# Nanobody variants against a Mesobacillus foraminis ArsR family regulator

The target is a DNA-binding transcriptional regulator of the ArsR family from Mesobacillus foraminis.

Target sequence: MKHTIETITAFQLLKFLSSVNRLNMLRLLLDDERTVNEMMVFLNLGKKSVNLDINRLKRARMVNVKRRGQVNFYSLNPDFKYIEFIKCLIDYLPCKEIKLKI

Starting nanobody, numbered sequentially along the chain: QVQLQESGGGLVQAGGSLRLSCAAAGRADSIMNVGWFRQAPGKEREFVGTMNLDGGETYYADSVKGRFIISRDNAKNTVYLQMNSLKPEDTAVYYCAATSLSRYTSRNPLYWGQGTQVTVSS

Backbone model:
């Protein structure tokens, strides 16, 4: 497939962003690089759901992956065409407040 | 800072049960989600299950679904992993992990315990 040539349209981006889980994933990746295991705990989601969404971000070139040993680390792609829109959008949306009682 | 300590590991025969504990200390009131992971020798760390402490919603890996149950005791800042119908394939070091997210902070660490060994003999 022409992964390096294909770009996401603004409409496709907006459709992707219409999910609380995917928005929260982007917030986590803005903060730092993350593994799938970390995102599963942060989001309280199963591996299949996290992998589905992270692979969509990867195909859209919204994230980079770096392999360290046997583990993949994901981060936002600073060269993504709409990266400044993503940062602005995240800043305007209320962050999911996480209150911990264990 | 949050400190996590697993306990309850040990040796058990196949078909048996074991209950692991994950005790939190320090700023434990800031923990929102707790996860369990395991790592067998020579293998990658594997997701076991996760629980949201606010609503109690859980997710489990397919390999343990129906056999393992995550629960909590709010009064003792402790999350449990009840492991039933244990198999030799469940032999691993088990780790708990917790999120400590504050409102709108840019730094959201994931805290890990030191691990507890579970060995299931055939």
């Amino acid at each position: 497939m022409k992964h390096t040539i294909e770009t996401i349209t603004a409409f496709q981006l907006l459709k992707f962003l219409s999910s609380v889980n995917r928005l929260n994933m982007l917030r986590l990746l803005l903060d730092d690089e993350r593994t799938v295991n970390e995102m599963m705990v942060f989001l309280n989601l199963g591996k299949k759901s996290v992998n589905l969404d992270i692979n969509r971000l990867k195909r859209a070139r919204m994230v980079n992956v770096k392999r360290r040993g046997q583990v993949n680390f994901y981060s936002l792609n600073p060269d993504f065409k709409y990266i400044e829109f993503i940062k602005c959008l995240i800043d305007y949306l209320p962050c999911k407040e996480i209150k911990l009682k264990i | 800072q949050v400190q996590l300590q697993e306990s309850g590991g040990g040796l058990v025969q196949a078909g048996g049960s074991l209950r692991l504990s994950c005790a939190a200390a320090g700023r434990a009131d800031s923990i929102m989600n707790v996860g369990w992971f395991r790592q067998a020798p020579g293998k990658e760390r594997e997701f076991v299950g996760t629980m949201n402490l606010d609503g109690g919603e859980t997710y489990y890996a397919d390999s343990v679904k129906g056999r393992f149950i995550i629960s909590r005791d709010n009064a003792k800042n402790t999350v449990y992993l009840q492991m039933n119908s244990l198999k030799p394939e469940d032999t691993a070091v088990y780790y708990c992990a917790a999120t400590s997210l504050s409102r709108y902070t840019s730094r959201n660490p994931l805290y890990w315990g030191q691990g507890t060994q579970v060995t299931v003999s055939s």

Every structure and outcome here is a computed prediction, not a laboratory measurement.

## Tyrosine 59 to leucine, proline 109 to tryptophan, leucine 110 to glutamine

With these three binder changes, the predicted verdict is detrimental. In the starting design, which remains the baseline, Tyr59 in CDR2 rests against the target's Asn44, Leu45 and Gly46. In CDR3, Leu110 meets target Glu38 and Phe42, and Pro109 grazes Phe42. The variant has no reliable pose, and no single change can be blamed.

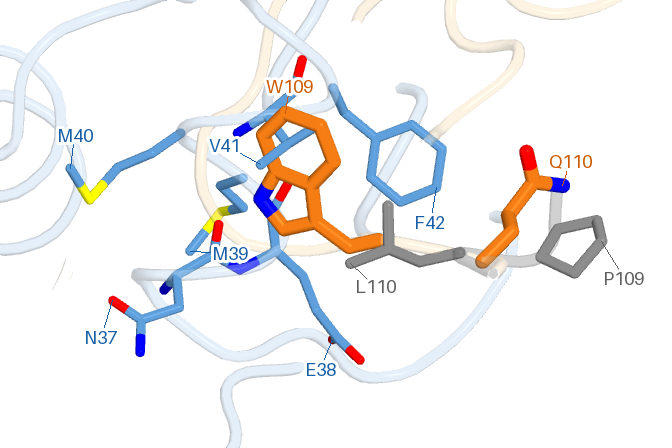
The changes to Gln110 and Trp109 are laid onto the earlier pose near target Glu38, Val41 and Phe42, with old side chains gray, new ones orange and target residues blue. In every panel, a dashed line is a polar contact in that particular model; a bond that most other predictions lack is treated as absent in the text.

## Threonine 50 to alanine

Predicted binding drops after threonine 50 changes to alanine. Thr50, in CDR2, lies against target Asn44 and hydrogen-bonds to it. Alanine lacks the hydroxyl and some of the bulk, and the variant finds no dependable pose, suggesting that this small polar contact helps anchor the binder.

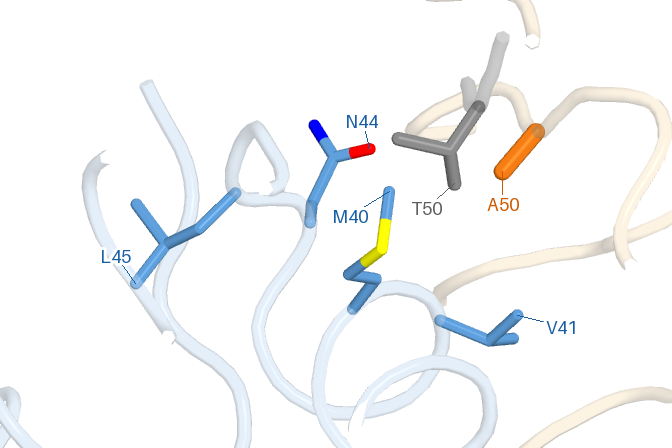
Threonine 50 to alanine is shown with target Met40, Val41, Asn44 and Leu45.

## Alanine 28 to isoleucine, aspartate 29 to tyrosine, threonine 50 to lysine

This variant is predicted to underperform the baseline. The binder's Ala28 and Asp29, in CDR1, have no lasting target contact, while lysine puts a long, charged chain where Thr50 meets target Asn44. No convincing pose emerges. Losing Thr50 is a plausible cause, though the CDR1 changes may contribute.

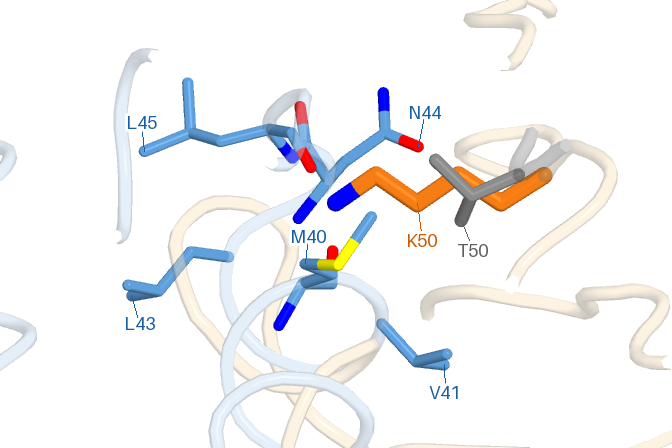
Threonine 50 to lysine is laid onto the earlier pose beside target Val41, Leu43 and Asn44.

## Serine 100 to leucine, tyrosine 104 to glycine, threonine 105 to proline

The binder with these CDR3 changes is expected to bind more weakly than the baseline. Of the original residues, only Tyr104 touches the target steadily, at Pro94. Glycine removes that ring, and adjacent glycine and proline could reshape the loop, but the variant's pose is too uncertain to tell.

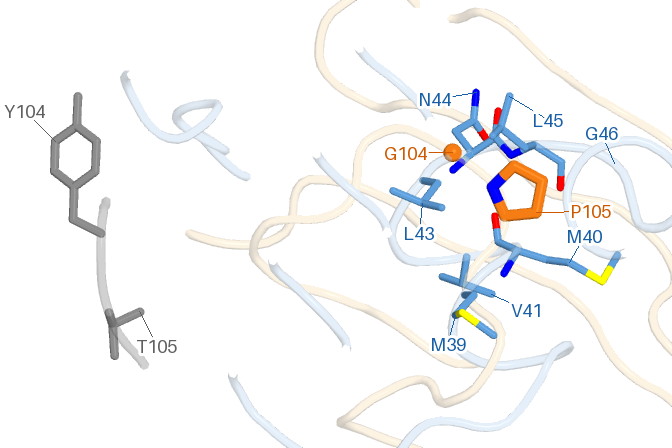
Tyrosine 104 to glycine and threonine 105 to proline are laid onto the earlier pose, with target Met40, Val41 and Asn44 among the residues drawn.

## Leucine 110 to phenylalanine

With leucine 110 changed to phenylalanine, predicted binding improves. Leu110 contacts Glu38 and Phe42 on a target helix. In a shifted pose, Phe110 keeps both and also reaches Val41. The broad ring probably covers this largely nonpolar patch better. This variant becomes the baseline.

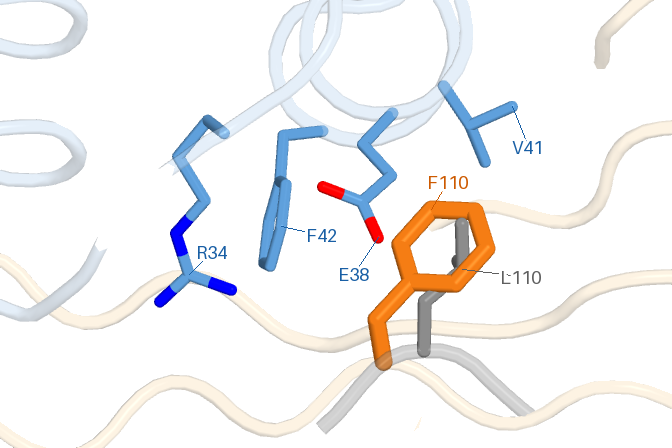
Leucine 110 to phenylalanine is shown with target Arg34, Glu38, Val41 and Phe42.

## Tyrosine 59 to tryptophan, arginine 103 to alanine, asparagine 108 to aspartate

The prediction for this combination is unfavorable. Binder Trp59 adds target Gly46 to the tyrosine's current contacts with Asn44 and Leu45, while Ala103 gives up a faint touch on Arg27 and Pro94. In the baseline, binder Asn108 lies against Phe42 and its backbone hydrogen-bonds to target Asp31 and Arg34. Asp108 keeps none of this, perhaps because Asp31 repels its negative charge.

The pose also moves, trading contacts elsewhere and breaking the backbone hydrogen bond from binder Met51 to target Asn44. The baseline stays.

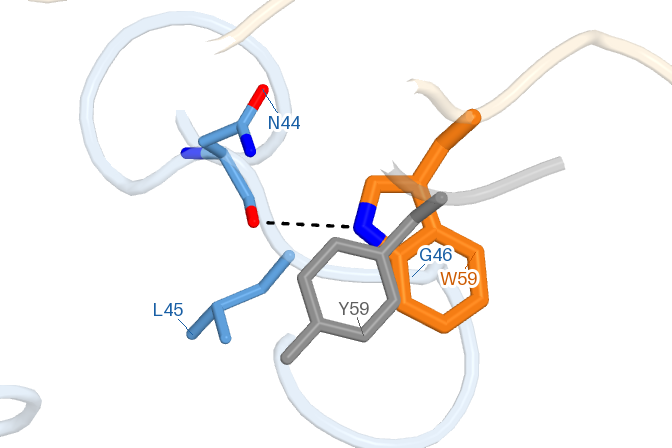
Tyrosine 59 to tryptophan is shown with target Asn44, Leu45 and Gly46.

## Proline 109 to arginine

Modelled binding is better after proline 109 changes to arginine. Both residues only brush target Phe42, so direct contact does not explain the gain. The pose shifts and binder Asn108 now reaches target Leu28, so removing proline may let CDR3 settle more favorably. Arg109 joins the baseline.

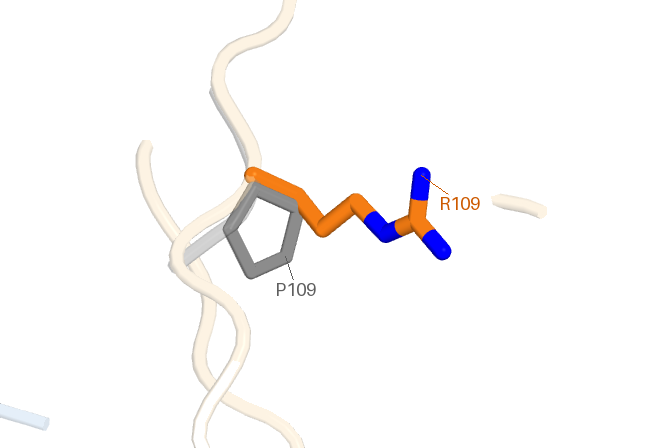
Proline 109 to arginine is shown with no target residue close enough to draw.

## Glutamate 57 to serine

Changing glutamate 57 to serine gives a binder predicted to perform like the baseline. This CDR2 position hydrogen-bonds to target Asn44 through its backbone, which serine preserves. Serine adds a side-chain bond to Asn44 without clear benefit, and the change is not kept.

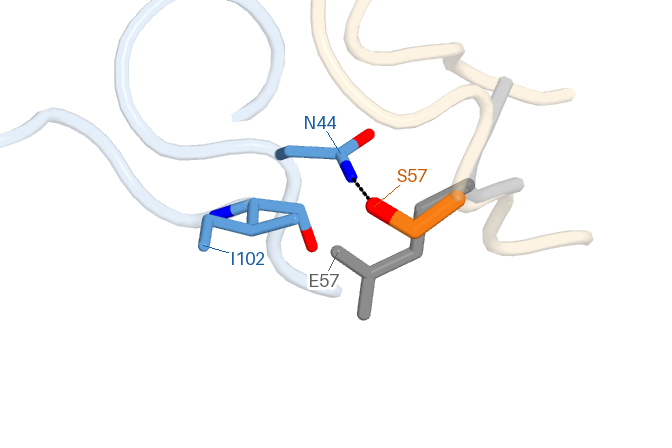
Glutamate 57 to serine is shown with target Asn44 and Ile102.

## Glycine 35 to arginine, aspartate 54 to asparagine, phenylalanine 110 to asparagine

This variant is expected to bind far more weakly than the baseline. Binder Gly35 just grazes target Val41, and Asp54 has no stable contact. Arg35 may crowd the interface, while Asn110 replaces the ring on target Glu38, Val41 and Phe42 with a small polar group. Either could explain why no reliable pose remains.

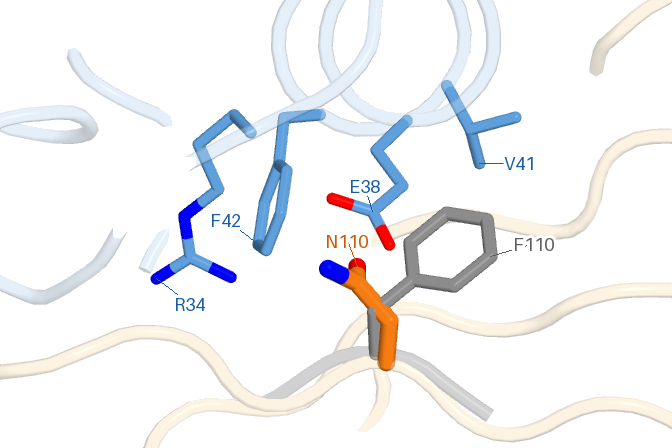
Phenylalanine 110 to asparagine is laid onto the earlier pose near target Glu38, Val41 and Phe42.

## Valine 34 to isoleucine, serine 106 to phenylalanine, phenylalanine 110 to leucine

With these changes, predicted binding deteriorates sharply. Binder Ile34 skims target Val41 as valine does, and Phe106 turns a slight touch on target Asp31 into a backbone hydrogen bond. Leu110 still meets Glu38, Val41 and Phe42 in a shifted pose. The contacts do not account for the loss, although it fits the earlier preference for phenylalanine at 110.

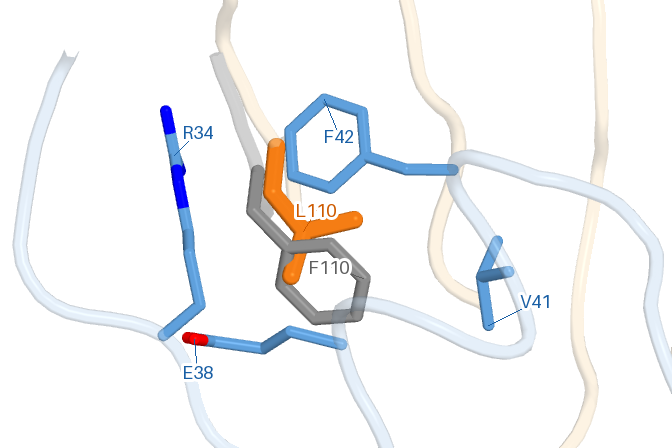
Phenylalanine 110 to leucine is shown with target Arg34, Glu38, Val41 and Phe42.

## Threonine 99 to alanine

Threonine 99 to alanine is predicted to be inconsequential. Either residue at this CDR3 position sits against target Val41 and Phe42, so the hydroxyl appears dispensable. The pose shifts and binder Asn108 gains packing against target Asp31, but the baseline is unchanged.

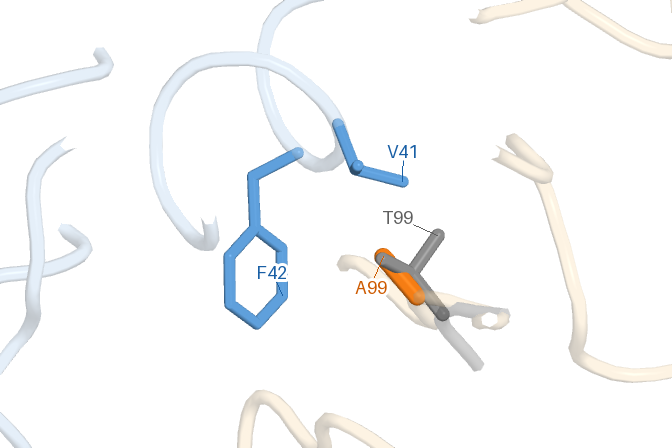
Threonine 99 to alanine is shown with target Val41 and Phe42.

## Methionine 32 to alanine, asparagine 52 to leucine, leucine 101 to tryptophan

Predicted binding is about the same after these changes. Binder positions 32 and 101 have no consistent target contact before or after. Asn52 lightly touches target Asn44 and Lys101, and Leu52 retains only the former. Binder Met51 loses its backbone bond to Asn44 at no evident net cost. None of the changes is kept.

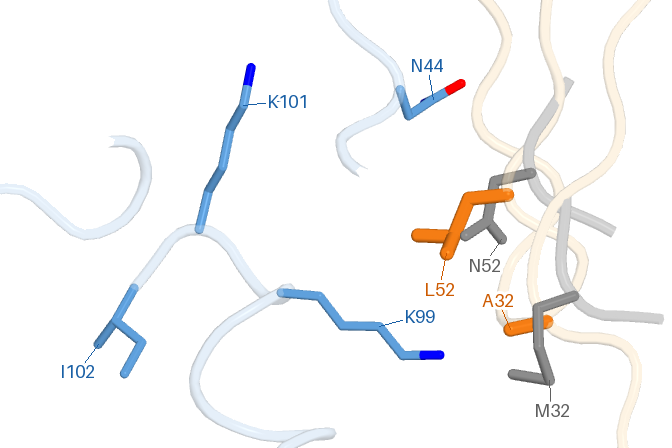
Asparagine 52 to leucine and methionine 32 to alanine are shown with target Asn44, Lys99, Lys101 and Ile102.

## Threonine 50 to tyrosine

With threonine 50 changed to tyrosine, the binder falls far short of the baseline in the prediction. Tyr50 still hydrogen-bonds to target Asn44, but its ring leans on Val41 and the pose moves. Binder Asn33 loses its packing on Val41 and its bond to the Phe42 backbone, while framework Phe47 slides from target Met40 to Val41. A hydroxyl seems insufficient when the side chain carrying it is too large.

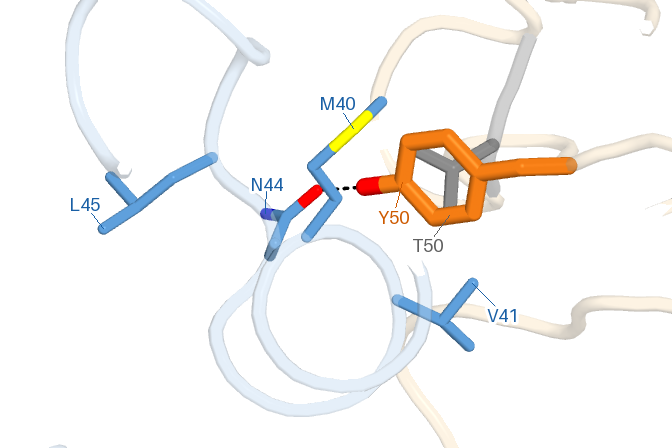
Threonine 50 to tyrosine is shown with target Met40, Val41, Asn44 and Leu45.

## Leucine 101 to isoleucine

The leucine 101 to isoleucine variant is expected to bind about as strongly as the baseline. Neither side chain at this CDR3 position holds a target contact, which probably explains the indifference. Leu101 stays.

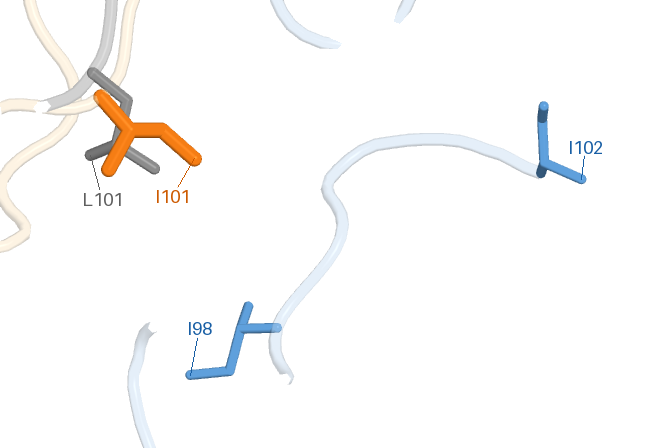
Leucine 101 to isoleucine is shown with target Ile98 and Ile102.

## Phenylalanine 110 to glycine

With phenylalanine 110 changed to glycine, predicted binding falls steeply. Glycine removes the entire side chain covering target Glu38, Val41 and Phe42, and no trustworthy pose results. As a lone change, this supports Phe110 as a main anchor, though added loop flexibility may also matter.

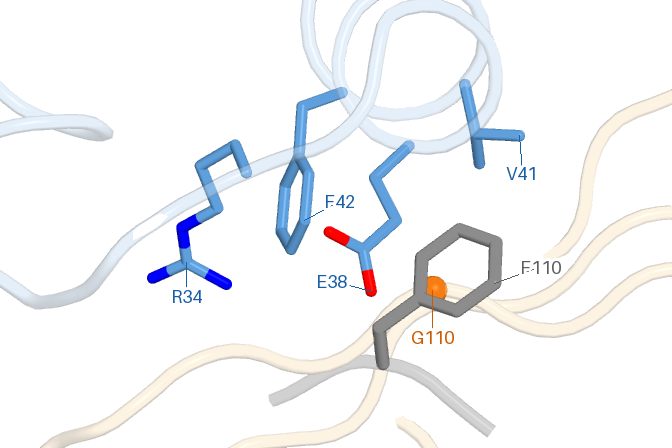
Phenylalanine 110 to glycine is shown with target Arg34, Glu38, Val41 and Phe42.

## Threonine 99 to alanine, serine 106 to glycine, asparagine 108 to threonine

The predicted verdict on these CDR3 changes is beneficial. Ala99 stays against target Val41 and Phe42, and Gly106, like serine, only grazes Asp31. Thr108 preserves asparagine's packing on Leu28 and Phe42, its backbone bonds to Asp31 and Arg34, and its side-chain bond to Asp31, while adding a side-chain bond to Arg34.

That bond may help, but Thr108 is never tested alone. Since Ala99 by itself is neutral, the gain likely involves position 106, position 108 or the combination. All three changes carry forward.

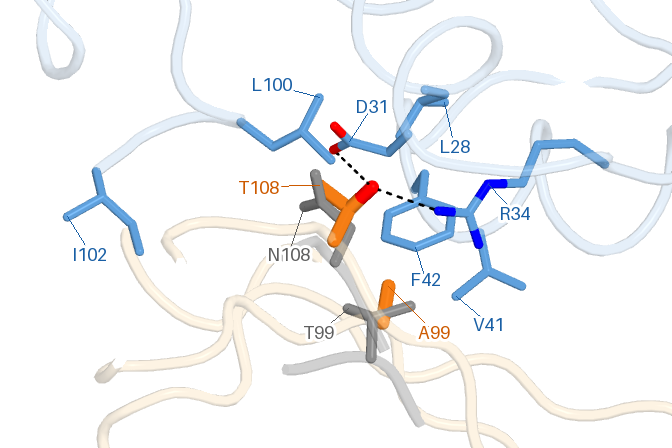
Asparagine 108 to threonine and threonine 99 to alanine are shown with target residues including Leu28, Asp31, Arg34, Val41 and Phe42.

## The resulting design

The best design carries Ala99, Gly106, Thr108, Arg109 and Phe110, all in CDR3. It is predicted to bind far better than the starting nanobody, with moderate confidence in the modelled interface.

Final sequence: QVQLQESGGGLVQAGGSLRLSCAAAGRADSIMNVGWFRQAPGKEREFVGTMNLDGGETYYADSVKGRFIISRDNAKNTVYLQMNSLKPEDTAVYYCAAASLSRYTGRTRFYWGQGTQVTVSS

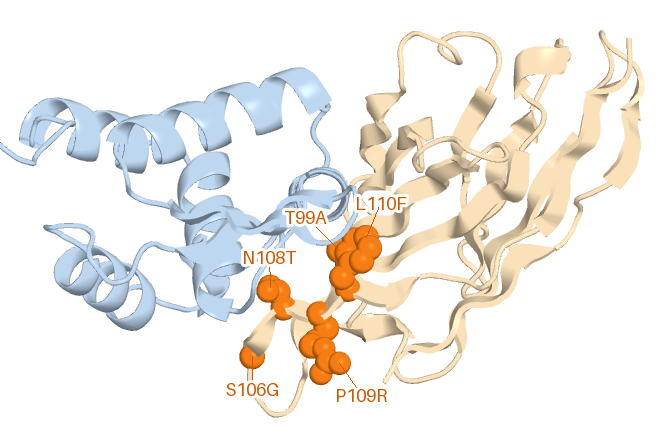
The whole final complex shows the target in pale blue and the binder in pale orange, with side chains that differ from the start as orange spheres.

## What this target wants from a binder

The predictions favor nonpolar cover over the target helix bearing Glu38, Met40, Val41 and Phe42. Phenylalanine is the best residue tried at binder position 110, and either alanine or threonine suits 99. Framework Phe37 and Phe47 also lie on this helix, and binder Asn33 hydrogen-bonds to its backbone, although these three are never varied.

At target Asn44, the predictions favor the compact hydrogen-bonding side chain of binder Thr50, accompanied by backbone bonds from positions 52 and 57, with Tyr59 resting on neighboring Leu45 and Gly46. Near target Leu28, Asp31 and Arg34, they favor a small, neutral polar residue at 108, with threonine in the best design, and arginine over proline at 109.

The changes to avoid, according to the predictions, are alanine or a bulky residue at 50 and loss of the ring at 110. Aspartate at 108 is also suspect, though it is tested only alongside other changes. Changes at 57 and 101 make little predicted difference.